Mutations of an antibody Fv against a Pseudomonadaceae epimerase/dehydratase family protein

The antibody covers a patch of the target formed by a short helical stretch, the loop that follows it and an adjacent strand. The target is an NAD dependent epimerase/dehydratase family protein from Pseudomonadaceae, and the sequence used may be one domain of it.

Target sequence: MRILLVGAGGFIGRHLHAALRAASHRVLASARRPDPAAPGDWCRLDLAELARDPQAFVWPEGVELVINAAGLLSTDGKQLHEVQHRGACALFELAAAHGARVLQISALGAEP

Starting Fv: VH: EVQLVESGGGLVQPKGSLKLSCAASGFTFSNFYYNWVRQAPGKGLEWVARINYKSKDYVTYYADSVKDRFTISRDDSQSMLYLQMNNLKTEDTAMYYCVRGHFRYWGQGTSVTVSS VL: DIQMTQSPASLSASVGETVTITCRASGNDSGSFAWFQQKQGKSPQLLVYNGAALADGVPSRFSGSGSGTQYSLKINSLQPEDFGSYYCQHLSASGNTFGGGTKLEIK

The predicted pose of the binder on its target:
């Protein structure tokens, strides 16, 4: 399955990235600043930038599923939540326009 | 197969006009936004214009070098992209490429020569 | 308007070498970055999009990197078919800017 994994550099995102690759899915991982030494295929995506200019992001061909794991463990509270929400909405609108399904990861059940 | 085929290029005098066409096939034309990009002989690439799709109100954008002289337009029912070029200058001499949205698909280009 | 400064303007290298082409934007906005290859007499072909993603069919010896205003294209283990011109691009909803280009000659 061709998957766009948003927020793949974060805590939950790294575990999802590894698990999806181990299950032999074709994953395009994204982060605000991709690490060139990290394994797998990466692109740059910042949800705040996406919210402001969604058409600047080049949609990867053949994406069937978008998983958003961005911002689940952010340290900058209220304002980051608002920007992440608007960015997630823009991401889902792009996914719908390209026929991709969406899965939003929730941190609600996460405990230390 | 995605195809973009430009036409309408040729030789034209300064201050003249020319209309370029781009015929698209192999995909749903109305789903995408489009660009024109040009390349002067022996020079680099220069973006010229963009037109968005219907749900974005067909908004257009132009490079400063062509603003108020060129008009990009589209006909979704005919799967056609156009570039109307008025008040042409010798600096407009270039190969003109029709380009789909995110620049993955390019036509072969049509040549425009503006010569006094 | 975002201006793109691409360097070097020309580059000569041998097969098997690794080369790097750089591009600097005059400002930082919400746009994305791409790299194109153009062979003599042909239309440009997309190599890298969204800063780092390889377009389908592009060999893994190509890689893009960077963030903010500075971006690089790296070609490992240069092959004879890699000669040609390379362009960076800044893409936004309101416009596009290409870098001035790099002519890569293999020898």
């Amino acid at each position: 399955m061709r998957i766009l994994l948003v927020g793949a550099g974060g805590f939950i995102g790294r575990h999802l990235h590894a698990a999806l690759r181990a299950a032999s899915h074709r994953v395009l991982a994204s982060a605000r600043r991709p690490d060139p030494a990290a394994p797998g295929d990466w692109c740059r995506l910042d949800l705040a930038e996406l919210a402001r200019d969604p058409q600047a992001f080049v949609w990867p061909e053949g994406v069937e599923l978008v998983i958003n794991a961005a911002g689940l463990l952010s340290t900058d509270g209220k304002q980051l939540h608002e920007v992440q929400h608007r960015g997630a909405c823009a991401l889902f609108e792009l996914a719908a326009a390209h026929g991709a399904r969406v899965l939003q990861i929730s941190a609600l059940g996460a405990e230390p | 197969e995605v195809q973009l085929v430009e036409s309408g290029g040729g030789l034209v005098q300064p201050k003249g006009s020319l209309k370029l066409s781009c015929a698209a096939s192999g995909f749903t034309f109305s789903n995408f936004y489009y660009n024109w990009v040009r390349q002067a002989p022996g020079k680099g690439l220069e973006w010229v214009a963009r037109i968005n799709y219907k749900s974005k109100d067909y908004v257009t954008y132009y490079a400063d070098s062509v603003k108020d002289r060129f008009t990009i337009s589209r006909d979704d029912s005919q799967s056609m992209l156009y570039l109307q070029m008025n008040n042409l200058k010798t600096e407009d001499t270039a190969m003109y490429y029709c380009v789909r949205g995110h620049f993955r698909y390019w036509g072969q280009g049509t040549s425009v020569t503006v010569s006094s | 308007d975002i201006q793109m400064t691409q360097s070097p303007a020309s580059l000569s290298a041998s097969v098997g070498e690794t080369v790097t082409i750089t591009c600097r934007a005059s400002g930082n906005d919400s746009g994305s970055f791409a790299w194109f290859q153009q062979k003599q007499g042909k239309s440009p072909q997309l190599l890298v999009y969204n800063g780092a993603a390889l377009a389908d069919g592009v060999p893994s010896r190509f890689s893009g990197s960077g963030s903010g205003t500075q971006y690089s294209l790296k070609i490992n283990s240069l092959q004879p078919e890699d000669f040609g011109s390379y362009y960076c691009q800044h893409l936004s909803a309101s416009g596009n800017t290409f870098g001035g280009g790099t002519k890569l000659e293999i020898k």

Numbering runs sequentially along each chain, and residues marked heavy or light belong to the antibody. All structures and binding effects are computed by a model, not measured. Each mutant is made from the best design so far, initially the starting Fv, and compared with it.

Following light Ser92→Leu in CDR-L3, the Fv is predicted to bind more weakly. The serine only grazes target Asp53 and Ala56, and with leucine the model finds no reliable pose. A branched hydrophobic side chain may fit poorly beside the aspartate. The serine stays.

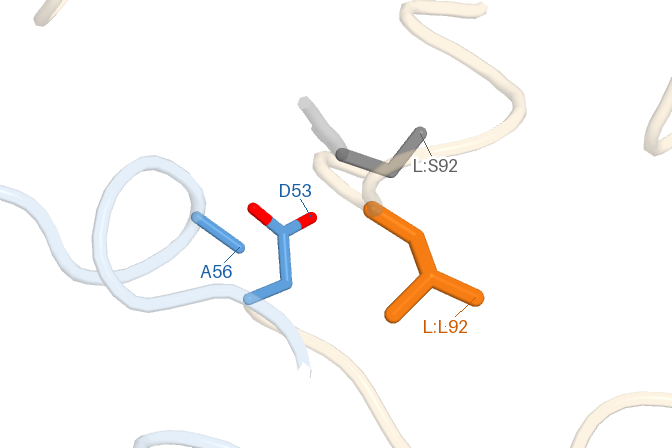
Light Ser92→Leu near target Asp53 and Ala56, with the old side chain in gray, the new one in orange and target residues in blue. The close-ups each come from a single predicted structure, whose polar contacts are dashed; only those that persist from model to model count as bonds in the text.

For heavy Asn52→Met + heavy His102→Asn + light Ala93→Pro, predicted binding is sharply down. Heavy Asn52 in CDR-H2 hydrogen bonds to target Gln55, while heavy His102 in CDR-H3 bonds to the backbone of target Gln55 and Phe57 and rests against Val58. The backbone of light Ala93 in CDR-L3 bonds to target Asp53. Methionine lacks the amide, asparagine is shorter than histidine and proline has no backbone NH, so any of them could contribute. The mutant has no dependable pose and is dropped.

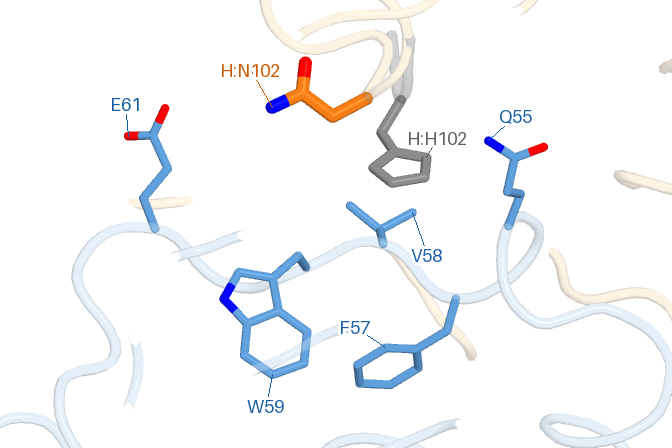
Heavy His102→Asn, laid onto the earlier design's pose, with target Gln55, Phe57, Val58, Trp59 and Glu61.

The predicted outcome of heavy Tyr105→Asn in CDR-H3 is essentially no change in affinity. The tyrosine hydrogen bonds to target Glu61, whereas asparagine makes no lasting contact. Heavy Arg104 gains a hydrogen bond to the backbone of target Trp59, which may offset the loss. The tyrosine is retained.

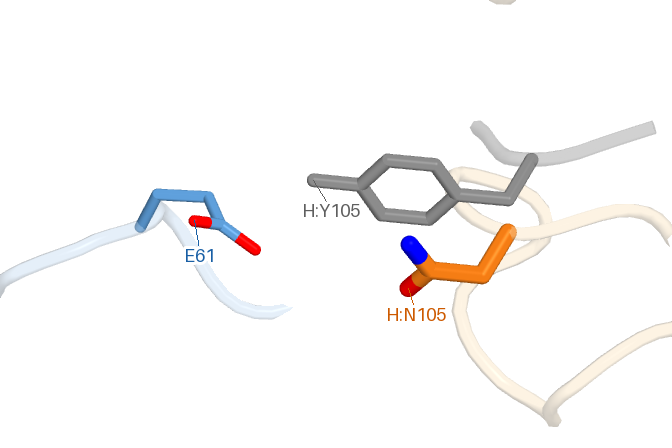
Heavy Tyr105→Asn beside target Glu61.

Swapping in heavy His102→Leu + light Ser30→Arg + light Ala52→Leu is expected to leave the Fv a much weaker binder. Leucine cannot make the hydrogen bonds of heavy His102. Light Ser30 in CDR-L1 lies against target Glu49 and Arg52, so an arginine there would meet both an opposite and a like charge. Light Ala52 in CDR-L2 just reaches target Trp42 and Cys43. The model cannot place this mutant with confidence, the effects cannot be separated, and none of the mutations is kept.

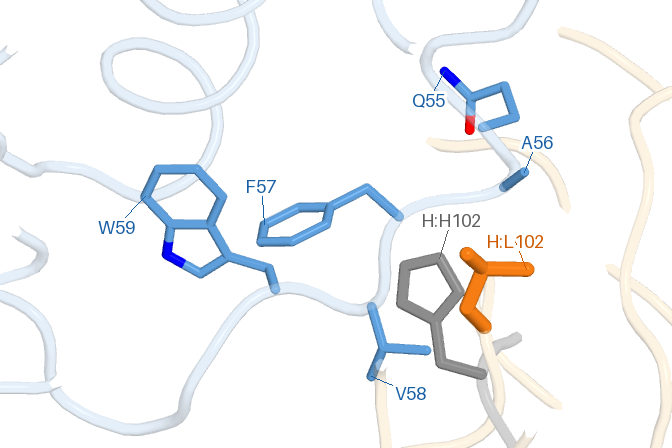
Heavy His102→Leu with target Gln55, Ala56, Phe57, Val58 and Trp59.

With heavy Tyr53→Trp in CDR-H2, the Fv is predicted to bind far more weakly. The tyrosine hydrogen bonds to target Gln55, and the mutant has no well-defined pose. Tryptophan is bulkier and lacks the hydroxyl, so it probably cannot reproduce that bond in the same space. The tyrosine stays.

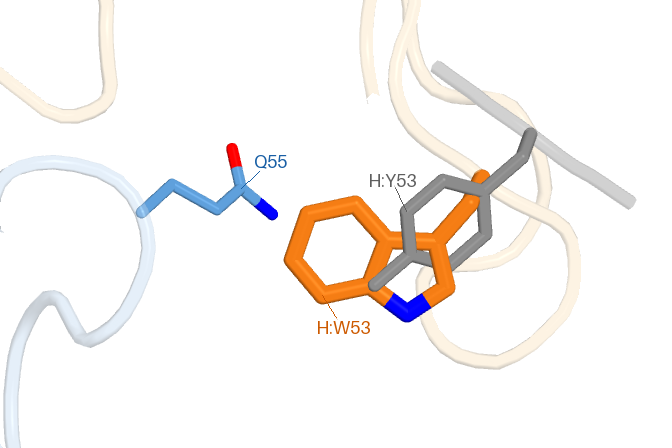
Heavy Tyr53→Trp beside target Gln55.

For heavy Arg100→Gln + light Asp29→Val, computed binding is down. Heavy position 100 in CDR-H3 has no steady contact with either side chain, and light position 29 in CDR-L1 loses only a glancing contact with target Glu49. The larger changes lie elsewhere, as heavy His102 loses its bonds to the backbone of target Gln55 and Phe57. Heavy Asn31 and Phe32 now reach target Ala97 and His98, and heavy Arg104 bonds to the backbone of target Trp59, but these gains apparently do not compensate. The pair is discarded.

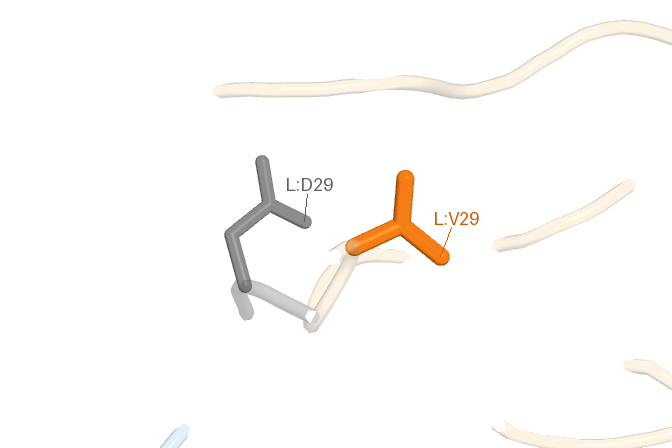
Light Asp29→Val, with no target residue close enough to be drawn.

Heavy Tyr105→Phe gives a predicted loss of affinity. Removing the hydroxyl ends the hydrogen bond to target Glu61, although light Ser30 gains one to target Arg52. Asparagine gave up the same bond at no evident cost, so its loss is not a full explanation. A purely nonpolar ring may suit this acidic neighborhood less well than a polar group. The tyrosine again stays.

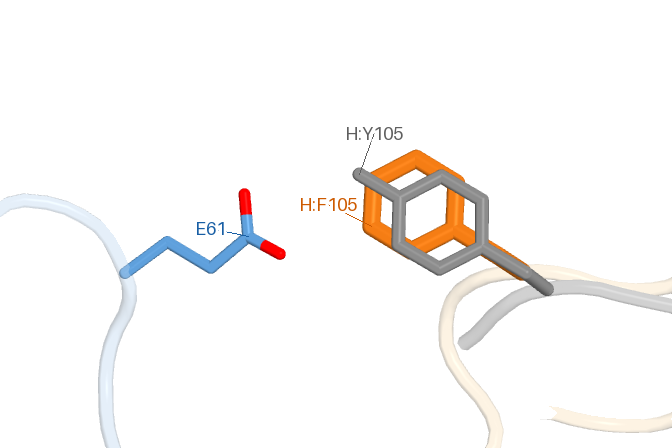
Heavy Tyr105→Phe beside target Glu61.

Swapping in heavy Tyr33→Phe in CDR-H1 is expected to make the Fv a stronger binder. The tyrosine packs against target Gln55 and hydrogen bonds to its backbone, while phenylalanine keeps only the packing. Heavy Arg104 also stops packing against target Glu61. These contacts do not explain the gain, though they suggest that the ring matters more than the hydroxyl. This mutant becomes the best design so far.

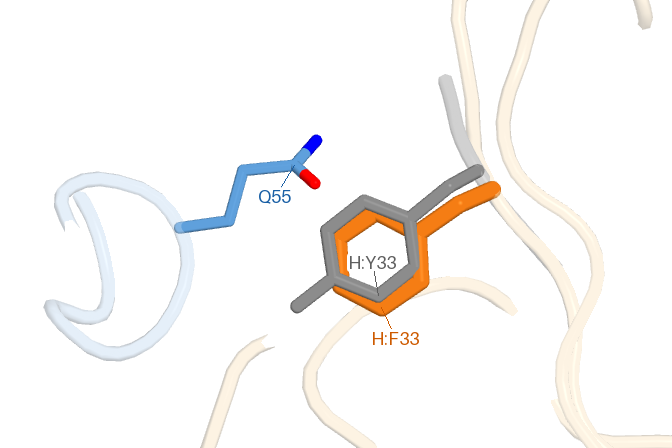
Heavy Tyr33→Phe beside target Gln55.

Following heavy Asn52→Pro + light Ser30→Lys + light Ser92→Glu, the Fv is predicted to bind much more weakly. Proline cannot supply the hydrogen bond from heavy Asn52 to target Gln55. Light Ser30, which here packs against target Glu49 and bonds to Arg52, gives way to a positive charge near that arginine, and light Glu92 would put a negative charge near target Asp53. Each is a plausible liability, but no trustworthy pose emerges to distinguish them. All three are set aside.

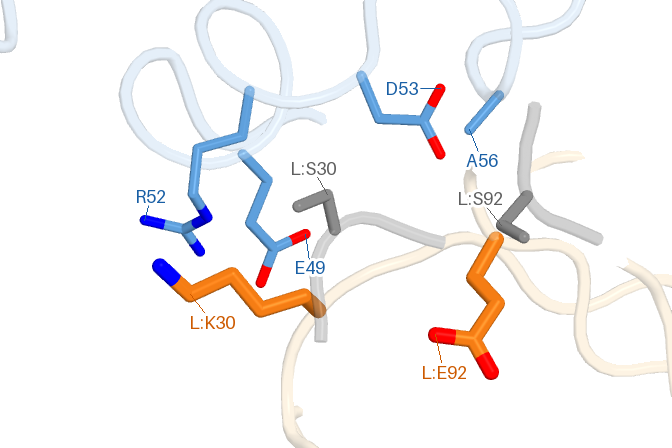
Light Ser30→Lys + light Ser92→Glu, laid onto the earlier design's pose, with target Glu49, Arg52, Asp53 and Ala56.

For light Gly51→Ala + light Ala52→Tyr, both in CDR-L2, predicted binding is up. Light Ala51 brushes target Arg44, where glycine had no steady contact. Light Tyr52 spreads across target Pro34, Trp42, Cys43 and Arg44, a surface that alanine scarcely reached. Heavy Arg104 packs against target Glu61 again, while light Tyr71 loses its packing and hydrogen bond with target Arg44. The broad aromatic contact is a likely source of the gain, although neither mutation is tested alone. Both are carried forward.

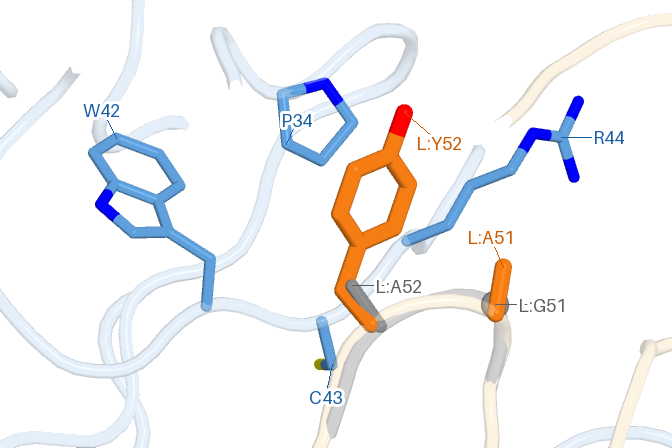
Light Gly51→Ala + light Ala52→Tyr with target Pro34, Trp42, Cys43 and Arg44.

The modelled outcome of heavy Phe33→Gln + light Ser30→Arg + light Ser92→His is a loss of affinity. Glutamine only skims target Gln55, where the ring had packed. Light Arg30 gives up the serine's packing on target Glu49 and its bond to Arg52, barely reaching either, and light His92 is as marginal to target Asp53 and Ala56 as serine was. Light Asp29 also ends up near the like charge of target Glu49. Looser packing and repulsion may both contribute, and the mutations are not kept.

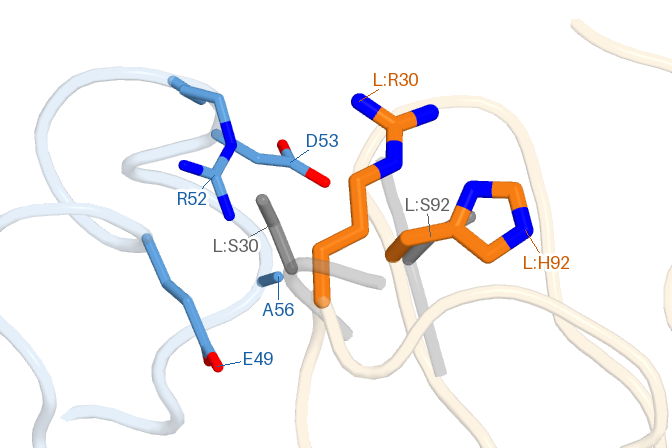
Light Ser30→Arg + light Ser92→His with target Glu49, Arg52, Asp53 and Ala56.

Swapping in light Tyr49→Ser + light Ala51→Ser is expected to leave the Fv a far weaker binder. Light Tyr49, a framework residue, lies against target Val58 and Pro60, but serine reaches only Val58. Light position 51 still just touches target Arg44. The pose shifts, and heavy Asn52, Tyr53 and His102 all lose their hydrogen bonds to target Gln55, while heavy Asn31, Phe32 and Phe33 settle against target Ala97, His98 and Pro54, respectively. The tyrosine ring may help hold the Fv in register. The pair is dropped.

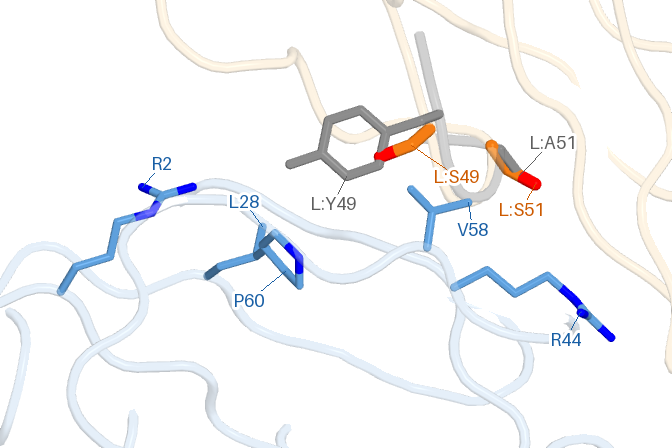
Light Tyr49→Ser + light Ala51→Ser with target Arg2, Leu28, Arg44, Val58 and Pro60.

With light Tyr49→Trp, the Fv is predicted to bind far more weakly. The tyrosine's packing on target Val58 and Pro60 gives way to a complex the model cannot settle. Together with the serine mutant, this suggests a site matched to tyrosine's size and shape. The tyrosine remains.

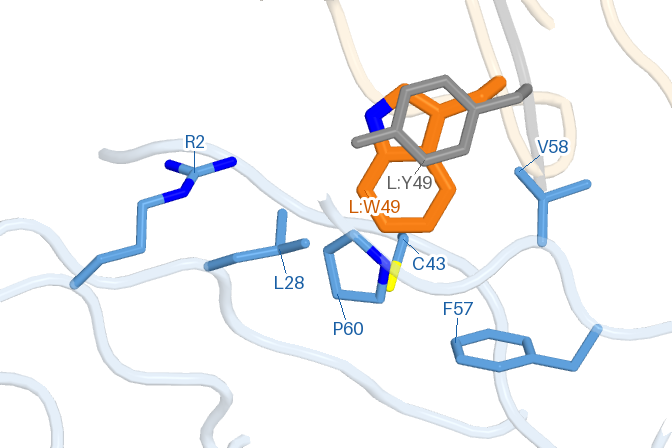
Light Tyr49→Trp with target Arg2, Leu28, Cys43, Phe57, Val58 and Pro60.

For heavy His102→Ile, computed binding is steeply down. Isoleucine could in principle pack against target Val58, but it cannot bond to the backbone of Gln55 and Phe57, and no convincing pose results. This mutation isolates the position, and with the earlier asparagine and leucine mutants it suggests a need for both the reach and the polarity of histidine. The histidine stays.

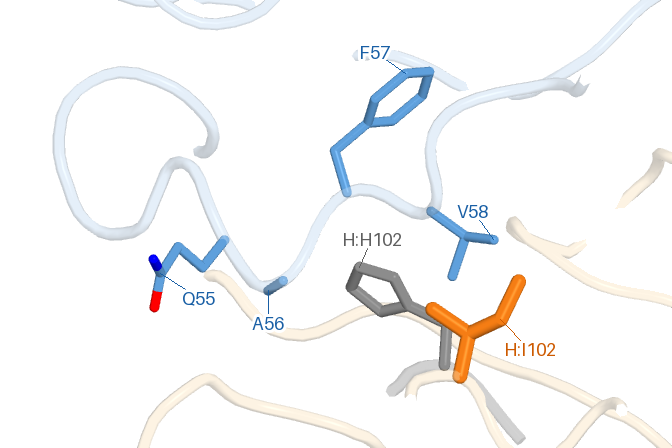
Heavy His102→Ile with target Gln55, Ala56, Phe57 and Val58.

Heavy Tyr34→Met + heavy Asn52→Gln + light Ala93→Ser gives a predicted gain of affinity. Heavy position 34 in CDR-H1 has no stable target contact before or after. Heavy Gln52 preserves the amide and the hydrogen bond to target Gln55, and light Ser93 keeps the backbone bond to target Asp53 while adding one from its hydroxyl. Elsewhere, heavy Arg100 forms a salt bridge with target Glu61, heavy Arg104 bonds to the backbone of target Trp59, and light Tyr52 bonds to the backbone of target Pro34. The richer polar network probably underlies the gain, but no single mutation can be credited. All three are kept.

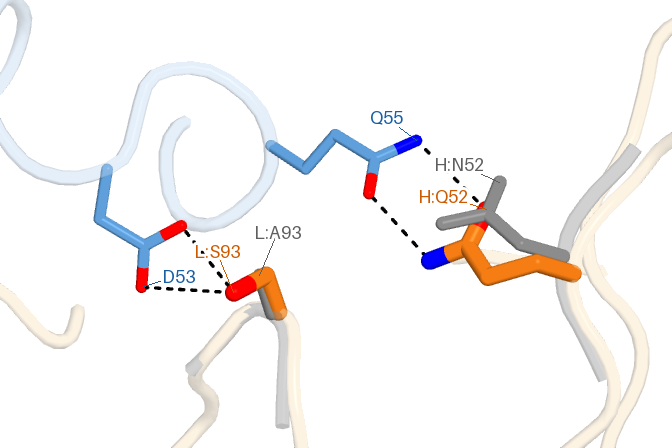
Heavy Asn52→Gln + light Ala93→Ser with target Asp53 and Gln55.

The best design overall therefore carries heavy Tyr33→Phe + Tyr34→Met + Asn52→Gln and light Gly51→Ala + Ala52→Tyr + Ala93→Ser. It is predicted to bind far more strongly than the starting Fv, with a confidently modelled interface.

Final Fv: VH: EVQLVESGGGLVQPKGSLKLSCAASGFTFSNFFMNWVRQAPGKGLEWVARIQYKSKDYVTYYADSVKDRFTISRDDSQSMLYLQMNNLKTEDTAMYYCVRGHFRYWGQGTSVTVSS VL: DIQMTQSPASLSASVGETVTITCRASGNDSGSFAWFQQKQGKSPQLLVYNAYALADGVPSRFSGSGSGTQYSLKINSLQPEDFGSYYCQHLSSSGNTFGGGTKLEIK

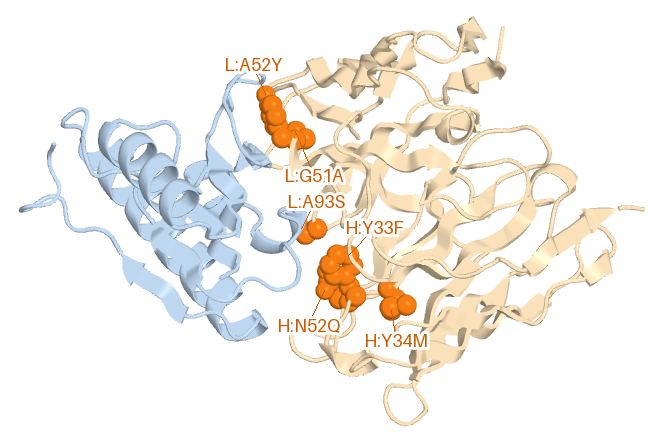
The whole final complex, with the target in pale blue, the binder in pale orange and side chains that differ from the start as orange spheres.

On this target, the predictions favor surrounding Gln55 with a phenylalanine ring at heavy 33, an amide at heavy 52 and tyrosine at heavy 53. The target backbone at Gln55 and Phe57 calls for histidine at heavy 102, and Val58 and Pro60 for tyrosine at light 49. Along the target's Trp42–Arg44 strand, the favored design keeps backbone hydrogen bonds from light Asn50 and Ala53 and adds packing from light Ala51 and Tyr52. Target Glu61 is met by heavy Arg100 and Arg104, with a polar residue preferred at heavy 105. Serines at light 30, 92 and 93 suit the charged stretch of target Glu49, Arg52 and Asp53.

The predictions disfavor tryptophan at heavy 53 or light 49, isoleucine at heavy 102, phenylalanine at heavy 105 and leucine at light 92. Long positive side chains at light 30, methionine or proline at heavy 52 and serine at light 49 also appear best avoided, though that evidence comes only from combined mutations.